User: The target is a bacterial PIN family protein, the putative toxin of a toxin-antitoxin system: MRVVFDTGTVVSALLFTHGQLAWLRTHWASGDCTPLLSAATAAELTRVLAYPKFKLSADEQHELLGDYLPFAEIVARPRRCPVICRDPADQPFLDLAHSSGATVLVSGDADLSSLAGQTAFDIESPAAYRQRVLGR

The starting antibody Fv is: VH: EVQLVQSGAEVKKPGASVKVSCKASGYTFTDYSMHWVRQAPGQGLEWIGYINPSDGFTTYRRKFQGRVTMTADTSTSTVYMELSSLRSEDTAVYYCARVVNVAVRVYTDYWGQGTLVTVSS VL: DVQVTQSPSSLSASVGDRVTITCRSSQSRKGILALKRLSWYLHKPGKAPQLLIYEASKRASGVPDRFSGSGSGTDFTLTISSLQPEDFATYYCQQHYYGTSTFGQGTKVEIK

Predicted complex (target, then binder):
């Protein structure tokens, strides 16, 4: 299953040991899905992990990235998705999902979730994705 | 001042259920998760699971899966732990403990006073 | 699940002694993030456990500076530099991991 995860979803899975999204780490590592990345979405992930509020050293950020990046498939130069997100910072996730032939874009962002049904790929919340994959 | 006040001691027969309460005060209840931990006589501390009161999300240690249920009531700032199909080896002091879970950092900073649950025939 | 082994299981000591307790995680991945999820507690009969050390090495508020923690990878230590009468208790480490948490078996520190 080929899946685009938005940055908030990936960050939550990596940072919060006892959170709802922590199961995604096993989901990625087992090969049950192939998470998709572009240069733009990888750069955003790296930037968000560096936010001062998380109080992570560079070595800690690198270790967290090591729990995700090795399992991801890199998509070079995603084509523009015909569906446009209101927030231009979120457009790279649509472009990536469109260009990669992703089954689903997983996001809790209202600007992305409001586009469900308008794209060739599904858009699901992290909770809905978990329910569908794990049955709980 | 953060306080976790648990319900009183319980005496139960094998096969019954027990529901222990933990009332939180002195902080924003939905900002922190809650662990449950027990200690049987002569034994060490044993983690049971946790609940996030903001969304009701729970995780249970595999040993307790199917016998434990944790719930939260945000209107009363109270967490509950229910353990069913009780056995004599479930005799223990049960603790609730507040969880700090901030960006990879996890620890429990405040503990309830403990609730003794005795299971005897 | 992560297994955590403390050693020793008990020790006898006198007031003023230096005491070292070790905690070893069975987590196969060695990394610096385990430090952020490792804590130490003091527990006396009839009382709630008390947080001593969080993030492997940081003292909790109000904890005397005779308590210190250190560690790397899967091996962690709690040191009491000069044991006091109130320090005779059982000590536990706790390691968190995704979807689980584990206490060590405990170390009972007894008066000699």
């Amino acid at each position: 299953m080929r899946v685009v995860f938005d940055t908030g979803t990936v960050v939550s899975a990596l940072l919060f040991t006892h959170g709802q999204l922590a199961w995604l780490r096993t989901h990625w590592a087992s090969g049950d899905c192939t998470p998709l990345l572009s240069a733009a979405t990888a750069a955003e992930l790296t930037r968000v992990l560096a936010y001062p509020k998380f109080k992570l050293s560079a070595d800690e950020q690198h270790e967290l990235l090591g729990d995700y990046l090795p399992f991801a498939e890199i998509v070079a130069r995603p084509r523009r998705c015909p569906v446009i997100c209101r927030d231009p910072a979120d457009q790279p996730f649509l472009d990536l999902a469109h260009s990669s032939g992703a089954t689903v874009l997983v996001s809790g962002d209202a600007d992305l979730s409001s586009l469900a049904g308008q794209t060739a790929f599904d858009i699901e919340s992290p909770a809905a994705y978990r329910q569908r994959v794990l049955g709980r | 001042e953060v306080q976790l006040v648990q319900s009183g001691a319980e005496v139960k027969k094998p096969g019954a259920s027990v529901k222990v309460s933990c009332k939180a005060s002195g902080y924003t209840f939905t900002d922190y998760s809650m662990h449950w931990v027990r200690q049987a006589p002569g034994q060490g501390l044993e983690w049971i699971g946790y609940i996030n009161p903001s969304d009701g999300f729970t995780t249970y240690r595999r040993k307790f899966q199917g016998r434990v249920t944790m719930t939260a009531d945000t209107s009363t700032s109270t967490v509950y732990m229910e353990l069913s199909s009780l056995r004599s080896e479930d005799t223990a002091v049960y603790y609730c403990a507040r969880v700090v879970n901030v960006a990879v950092r996890v620890y429990t900073d405040y503990w309830g006073q403990g609730t003794l649950v005795t299971v005897s025939s | 699940d992560v297994q955590v082994t403390q050693s020793p299981s008990s020790l006898s000591a006198s007031v003023g002694d230096r005491v070292t307790i070790t905690c070893r995680s069975s987590q196969s991945r060695k990394g610096i993030l385990a430090l952020k999820r490792l804590s130490w507690y003091l527990h006396k009969p009839g009382k709630a456990p008390q947080l001593l050390i969080y993030e492997a090495s940081k003292r909790a508020s109000g904890v005397p500076d005779r308590f210190s923690g250190s560690g790397s990878g899967t091996d962690f230590t709690l040191t009491i530099s000069s044991l006091q009468p109130e320090d005779f208790a059982t000590y536990y480490c706790q390691q968190h991991y995704y979807g689980t948490s584990t206490f060590g078996q405990g170390t009972k520190v007894e008066i000699k």

Where do they meet?

Model: All structures and binding effects here are computed predictions, not measurements. Numbering is sequential along each chain; antibody residues carry VH or VL, and unprefixed ones are the target's.

CDR-H2, CDR-H3 and CDR-L3 surround the target loop from F16 to Q20. VH V104 rests against L15, L56 and L64, while CDR-L1 meets an acidic stretch bearing D59, E60, E63 and D67.

User: What do VH N101->E and VL Y97->G do?

Model: This variant ranks higher and becomes the parent sequence. In CDR-H3, asparagine only grazes the target loop, whereas glutamate packs against F16 and hydrogen-bonds to T17 and the backbone of T17 and H18. Its carboxylate plausibly suits the backbone amides. VL position 97 makes little contact either way, though glycine may also contribute.

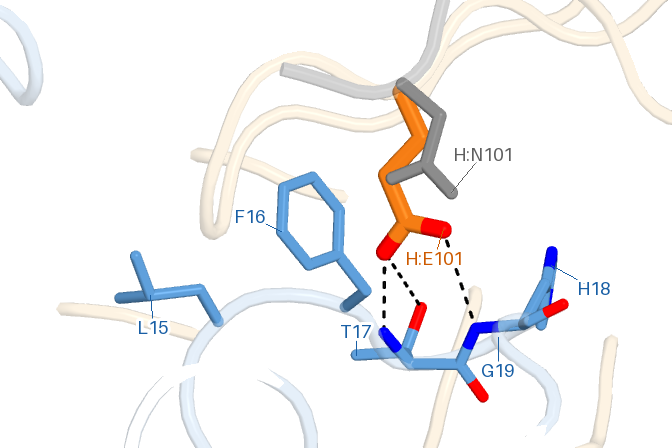
VH N101->E beside F16, T17 and H18, with the old side chain gray, the new orange and target residues blue. The close-ups each come from a single predicted structure, whose polar contacts are dashed; the description keeps to bonds found in a majority of the models.

User: And VH V104->T with VL I32->A?

Model: The pair ranks far lower, with no reliable placement on the target. Threonine puts a hydroxyl where valine meets three leucines, and alanine shortens a side chain lying against D59 and E60. Either could be costly.

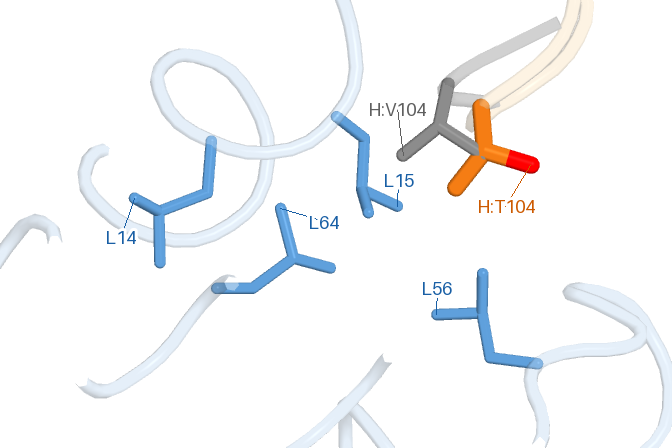
VH V104->T overlaid on the parent's pose, near L15, L56 and L64.

User: What about VH F57->N, VH E101->L and VL I32->K?

Model: They rank far lower, and the pose is uncertain. In the parent sequence, VH F57 touches Q20, R130 and R136. Losing that ring may hurt, as may leucine's inability to make glutamate's side-chain hydrogen bonds.

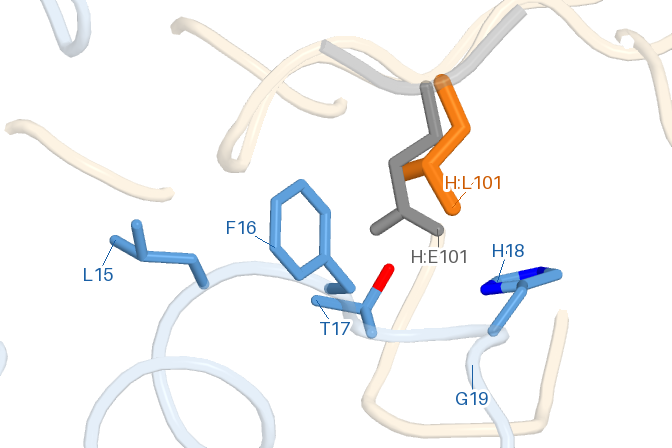
VH E101->L near F16, T17 and H18.

User: How do VL R29->N and VL I32->R fare?

Model: They rank about level, so the parent sequence stays. Asparagine gives up a salt bridge to D67 and a hydrogen bond to the E63 backbone, while the new arginine pairs with D59. These CDR-L1 changes may offset each other.

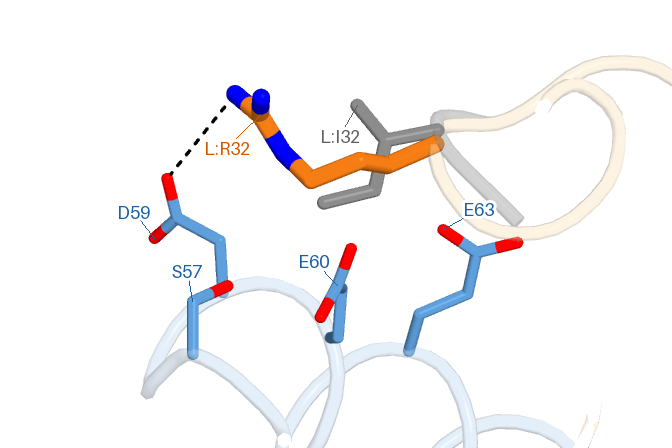
VL I32->R beside D59, E60 and E63.

User: What happens with VH F57->W and VL Y98->V?

Model: The variant ranks higher, and both mutations carry forward. In CDR-H2, tryptophan leaves Q20 but keeps R130 and R136, and VH T58 gains a hydrogen bond to R136. A broader ring may suit the arginines' flat ends. In CDR-L3, valine loses tyrosine's hydrogen bond to R25 but sits against A22 and R25.

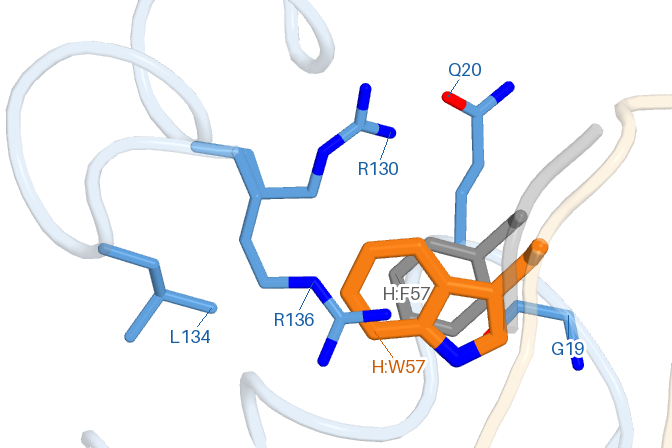
VH F57->W near Q20, R130 and R136.

User: And VH Y50->R, VH R105->Y and VL I32->M?

Model: This combination ranks far lower and yields no dependable pose. It replaces residues that contact H18, the K55 backbone and the acidic stretch, respectively, so the cause is unresolved.

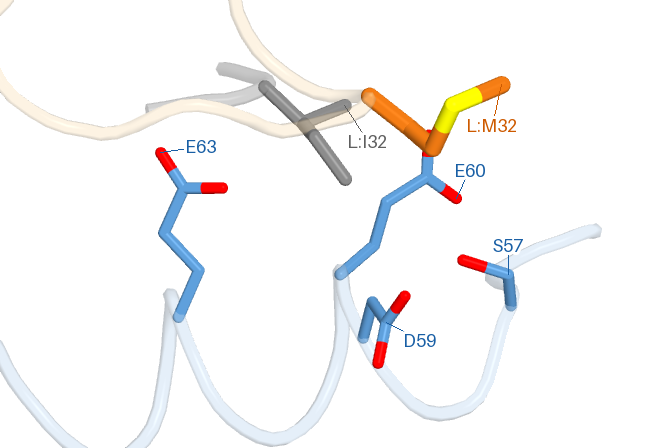
VL I32->M beside D59, E60 and E63.

User: What of VH A103->L, VL I32->T and VL G99->A?

Model: Together they rank far lower. Leucine gains packing against F16 and F54, but VH V104 loses L15 and VH R105 loses K55, suggesting that the bulk displaces CDR-H3. Threonine also drops the packing against D59 and E60, and VL A99 lacks glycine's backbone hydrogen bond with T17.

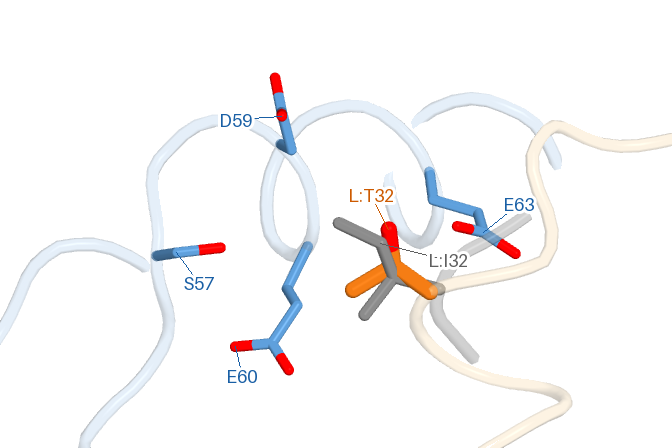
VL I32->T beside D59, E60 and E63.

User: How about VH E101->Q and VL G99->L?

Model: That ranks far lower. Glutamine retains some loop contacts but loses the hydrogen bond to the T17 backbone. Leucine reaches A22 and W23, yet also loses glycine's bond to T17. Holding that backbone may matter more than added packing.

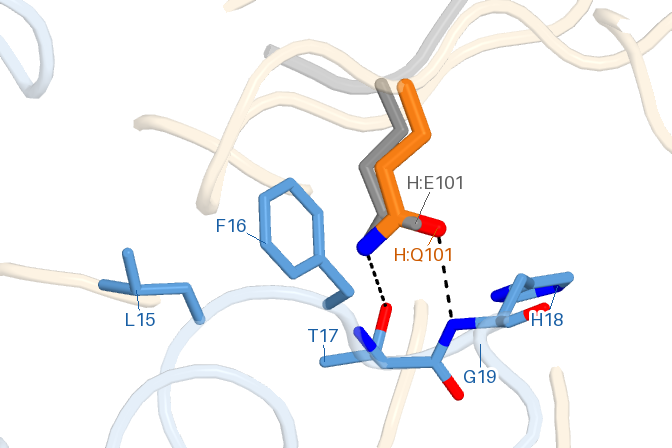
VH E101->Q near F16, T17 and H18.

User: And VH W57->F, VH E101->Q and VL R37->L?

Model: These rank far lower too. Glutamine still touches F16 but makes none of glutamate's hydrogen bonds. Phenylalanine and VH T58 both lose R136. Leucine removes a positive charge near R25, evidently without compensating.

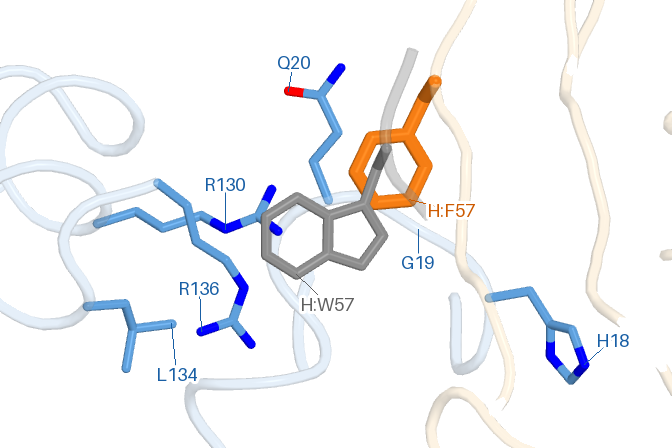
VH W57->F near Q20, R130 and R136.

User: What comes of VH D55->S, VH W57->N and VH V99->G?

Model: The result ranks far lower. Asparagine touches Q20 instead of the two arginines, and glycine removes valine's contact with H18, so lost packing is a likely cause. Serine, like the aspartate it replaces, only brushes Q20.

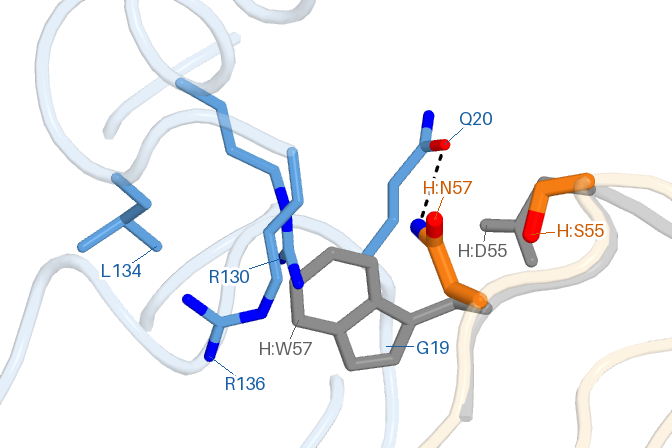
VH W57->N and VH D55->S near Q20, R130 and R136.

User: What about VL G31->T, VL L33->V and VL R37->L?

Model: The ranking is essentially unchanged, and the parent sequence stays. Threonine adds a backbone hydrogen bond to E63, while valine packs against L64 but no longer E60 or E63. VL L37 makes no lasting contact; its tolerance here suggests that the VH mutations drive the drop in the earlier variant containing it.

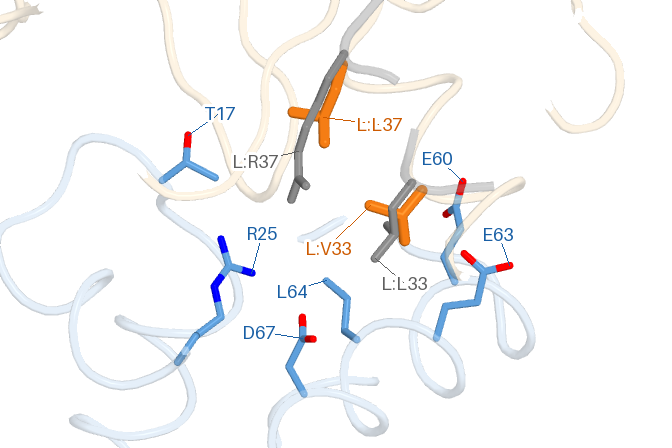
VL L33->V and VL R37->L with R25, E60, E63 and L64.

User: And VH W57->F with VH E101->Y?

Model: This variant ranks far lower, and its placement is unclear. Tyrosine may be too bulky for glutamate's spot against T17 and H18, and the smaller ring at VH position 57 could add to the loss.

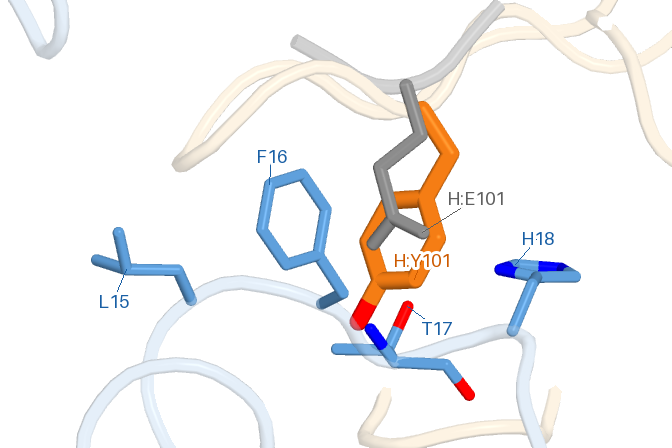
VH E101->Y overlaid on the parent's pose, near F16, T17 and H18.

User: How do VH N52->Y, VL K36->R and VL T100->S fare?

Model: They rank higher and join the parent sequence. Tyrosine gives up asparagine's hydrogen bond to the H18 backbone, but nearby VH D55 gains a salt bridge with R130, and VH W57 adds W23 and L134. CDR-H2 may be settling more snugly. Arginine preserves lysine's salt bridge to E60, and serine bonds to H18 through its backbone, where threonine has no stable contact. No single mutation can take the credit.

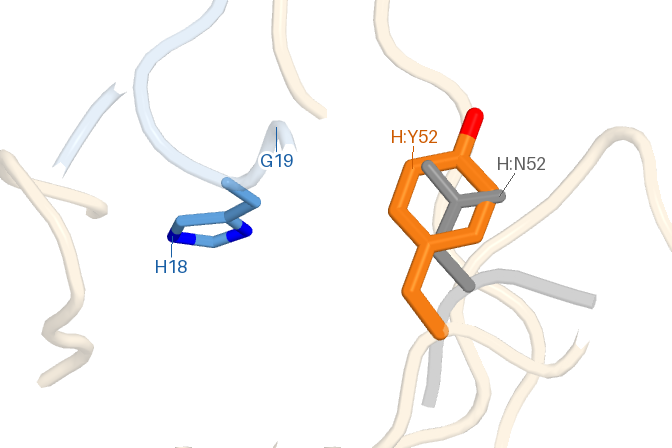
VH N52->Y beside H18 and G19.

User: What do VH W57->F and VL V98->Y do?

Model: The pair ranks lower and is not kept. Phenylalanine loses L134. Tyrosine adds hydrogen bonds to R25 and the L14 backbone, but VL G97 and VL S100 lose theirs to H18. This agrees with the earlier preference for tryptophan plus valine, again without separating them.

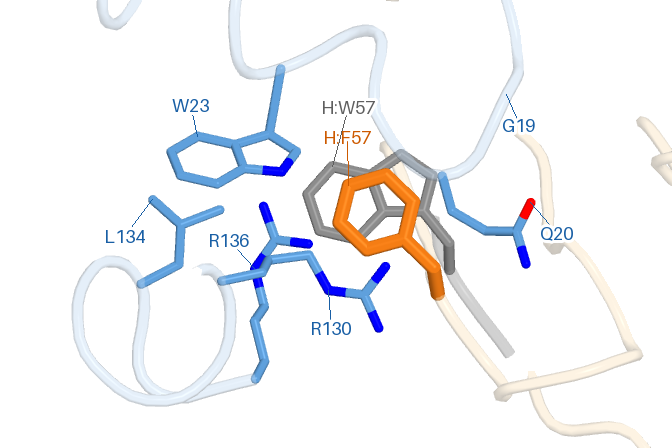
VH W57->F near W23, R130, L134 and R136.

User: Which design ranks highest overall?

Model: The one combining VH N52->Y, VH F57->W, VH N101->E, VL K36->R, VL Y97->G, VL Y98->V and VL T100->S. It ranks far higher than the start, with a confidently predicted interface.

Its sequence is: VH: EVQLVQSGAEVKKPGASVKVSCKASGYTFTDYSMHWVRQAPGQGLEWIGYIYPSDGWTTYRRKFQGRVTMTADTSTSTVYMELSSLRSEDTAVYYCARVVEVAVRVYTDYWGQGTLVTVSS VL: DVQVTQSPSSLSASVGDRVTITCRSSQSRKGILALRRLSWYLHKPGKAPQLLIYEASKRASGVPDRFSGSGSGTDFTLTISSLQPEDFATYYCQQHGVGSSTFGQGTKVEIK

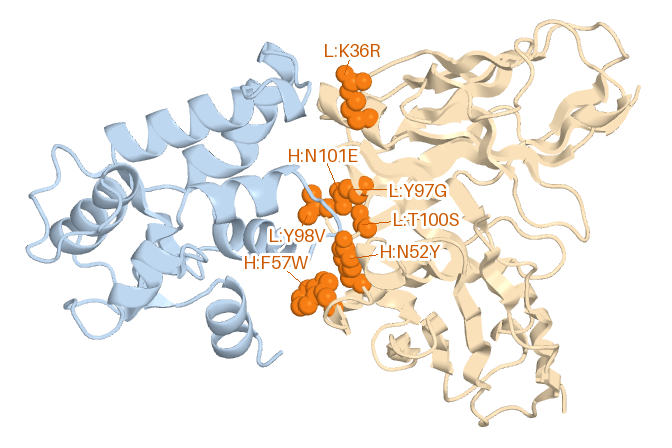
The final complex, with the target pale blue, the binder pale orange and side chains that differ from the start as orange spheres.

User: What does this target want from a binder?

Model: The predictions favor a hydrogen-bonded hold on T17 and H18: glutamate at VH 101, small residues across VL 97 to 100, and the rings of VH H35, VH Y50 and VL H96 against H18. They also favor a broad aromatic at VH 57 against W23, R130, L134 and R136, a compact hydrophobic residue at VH 104 among the leucines, and a positive charge retained at VL 36 opposite E60. CDR-L1 tolerates some variation.

They argue against replacing VH E101, shrinking VH W57, making VH V104 polar, or enlarging VH A103 or VL G99. Because the mutations always come in groups, each single-position preference remains an inference.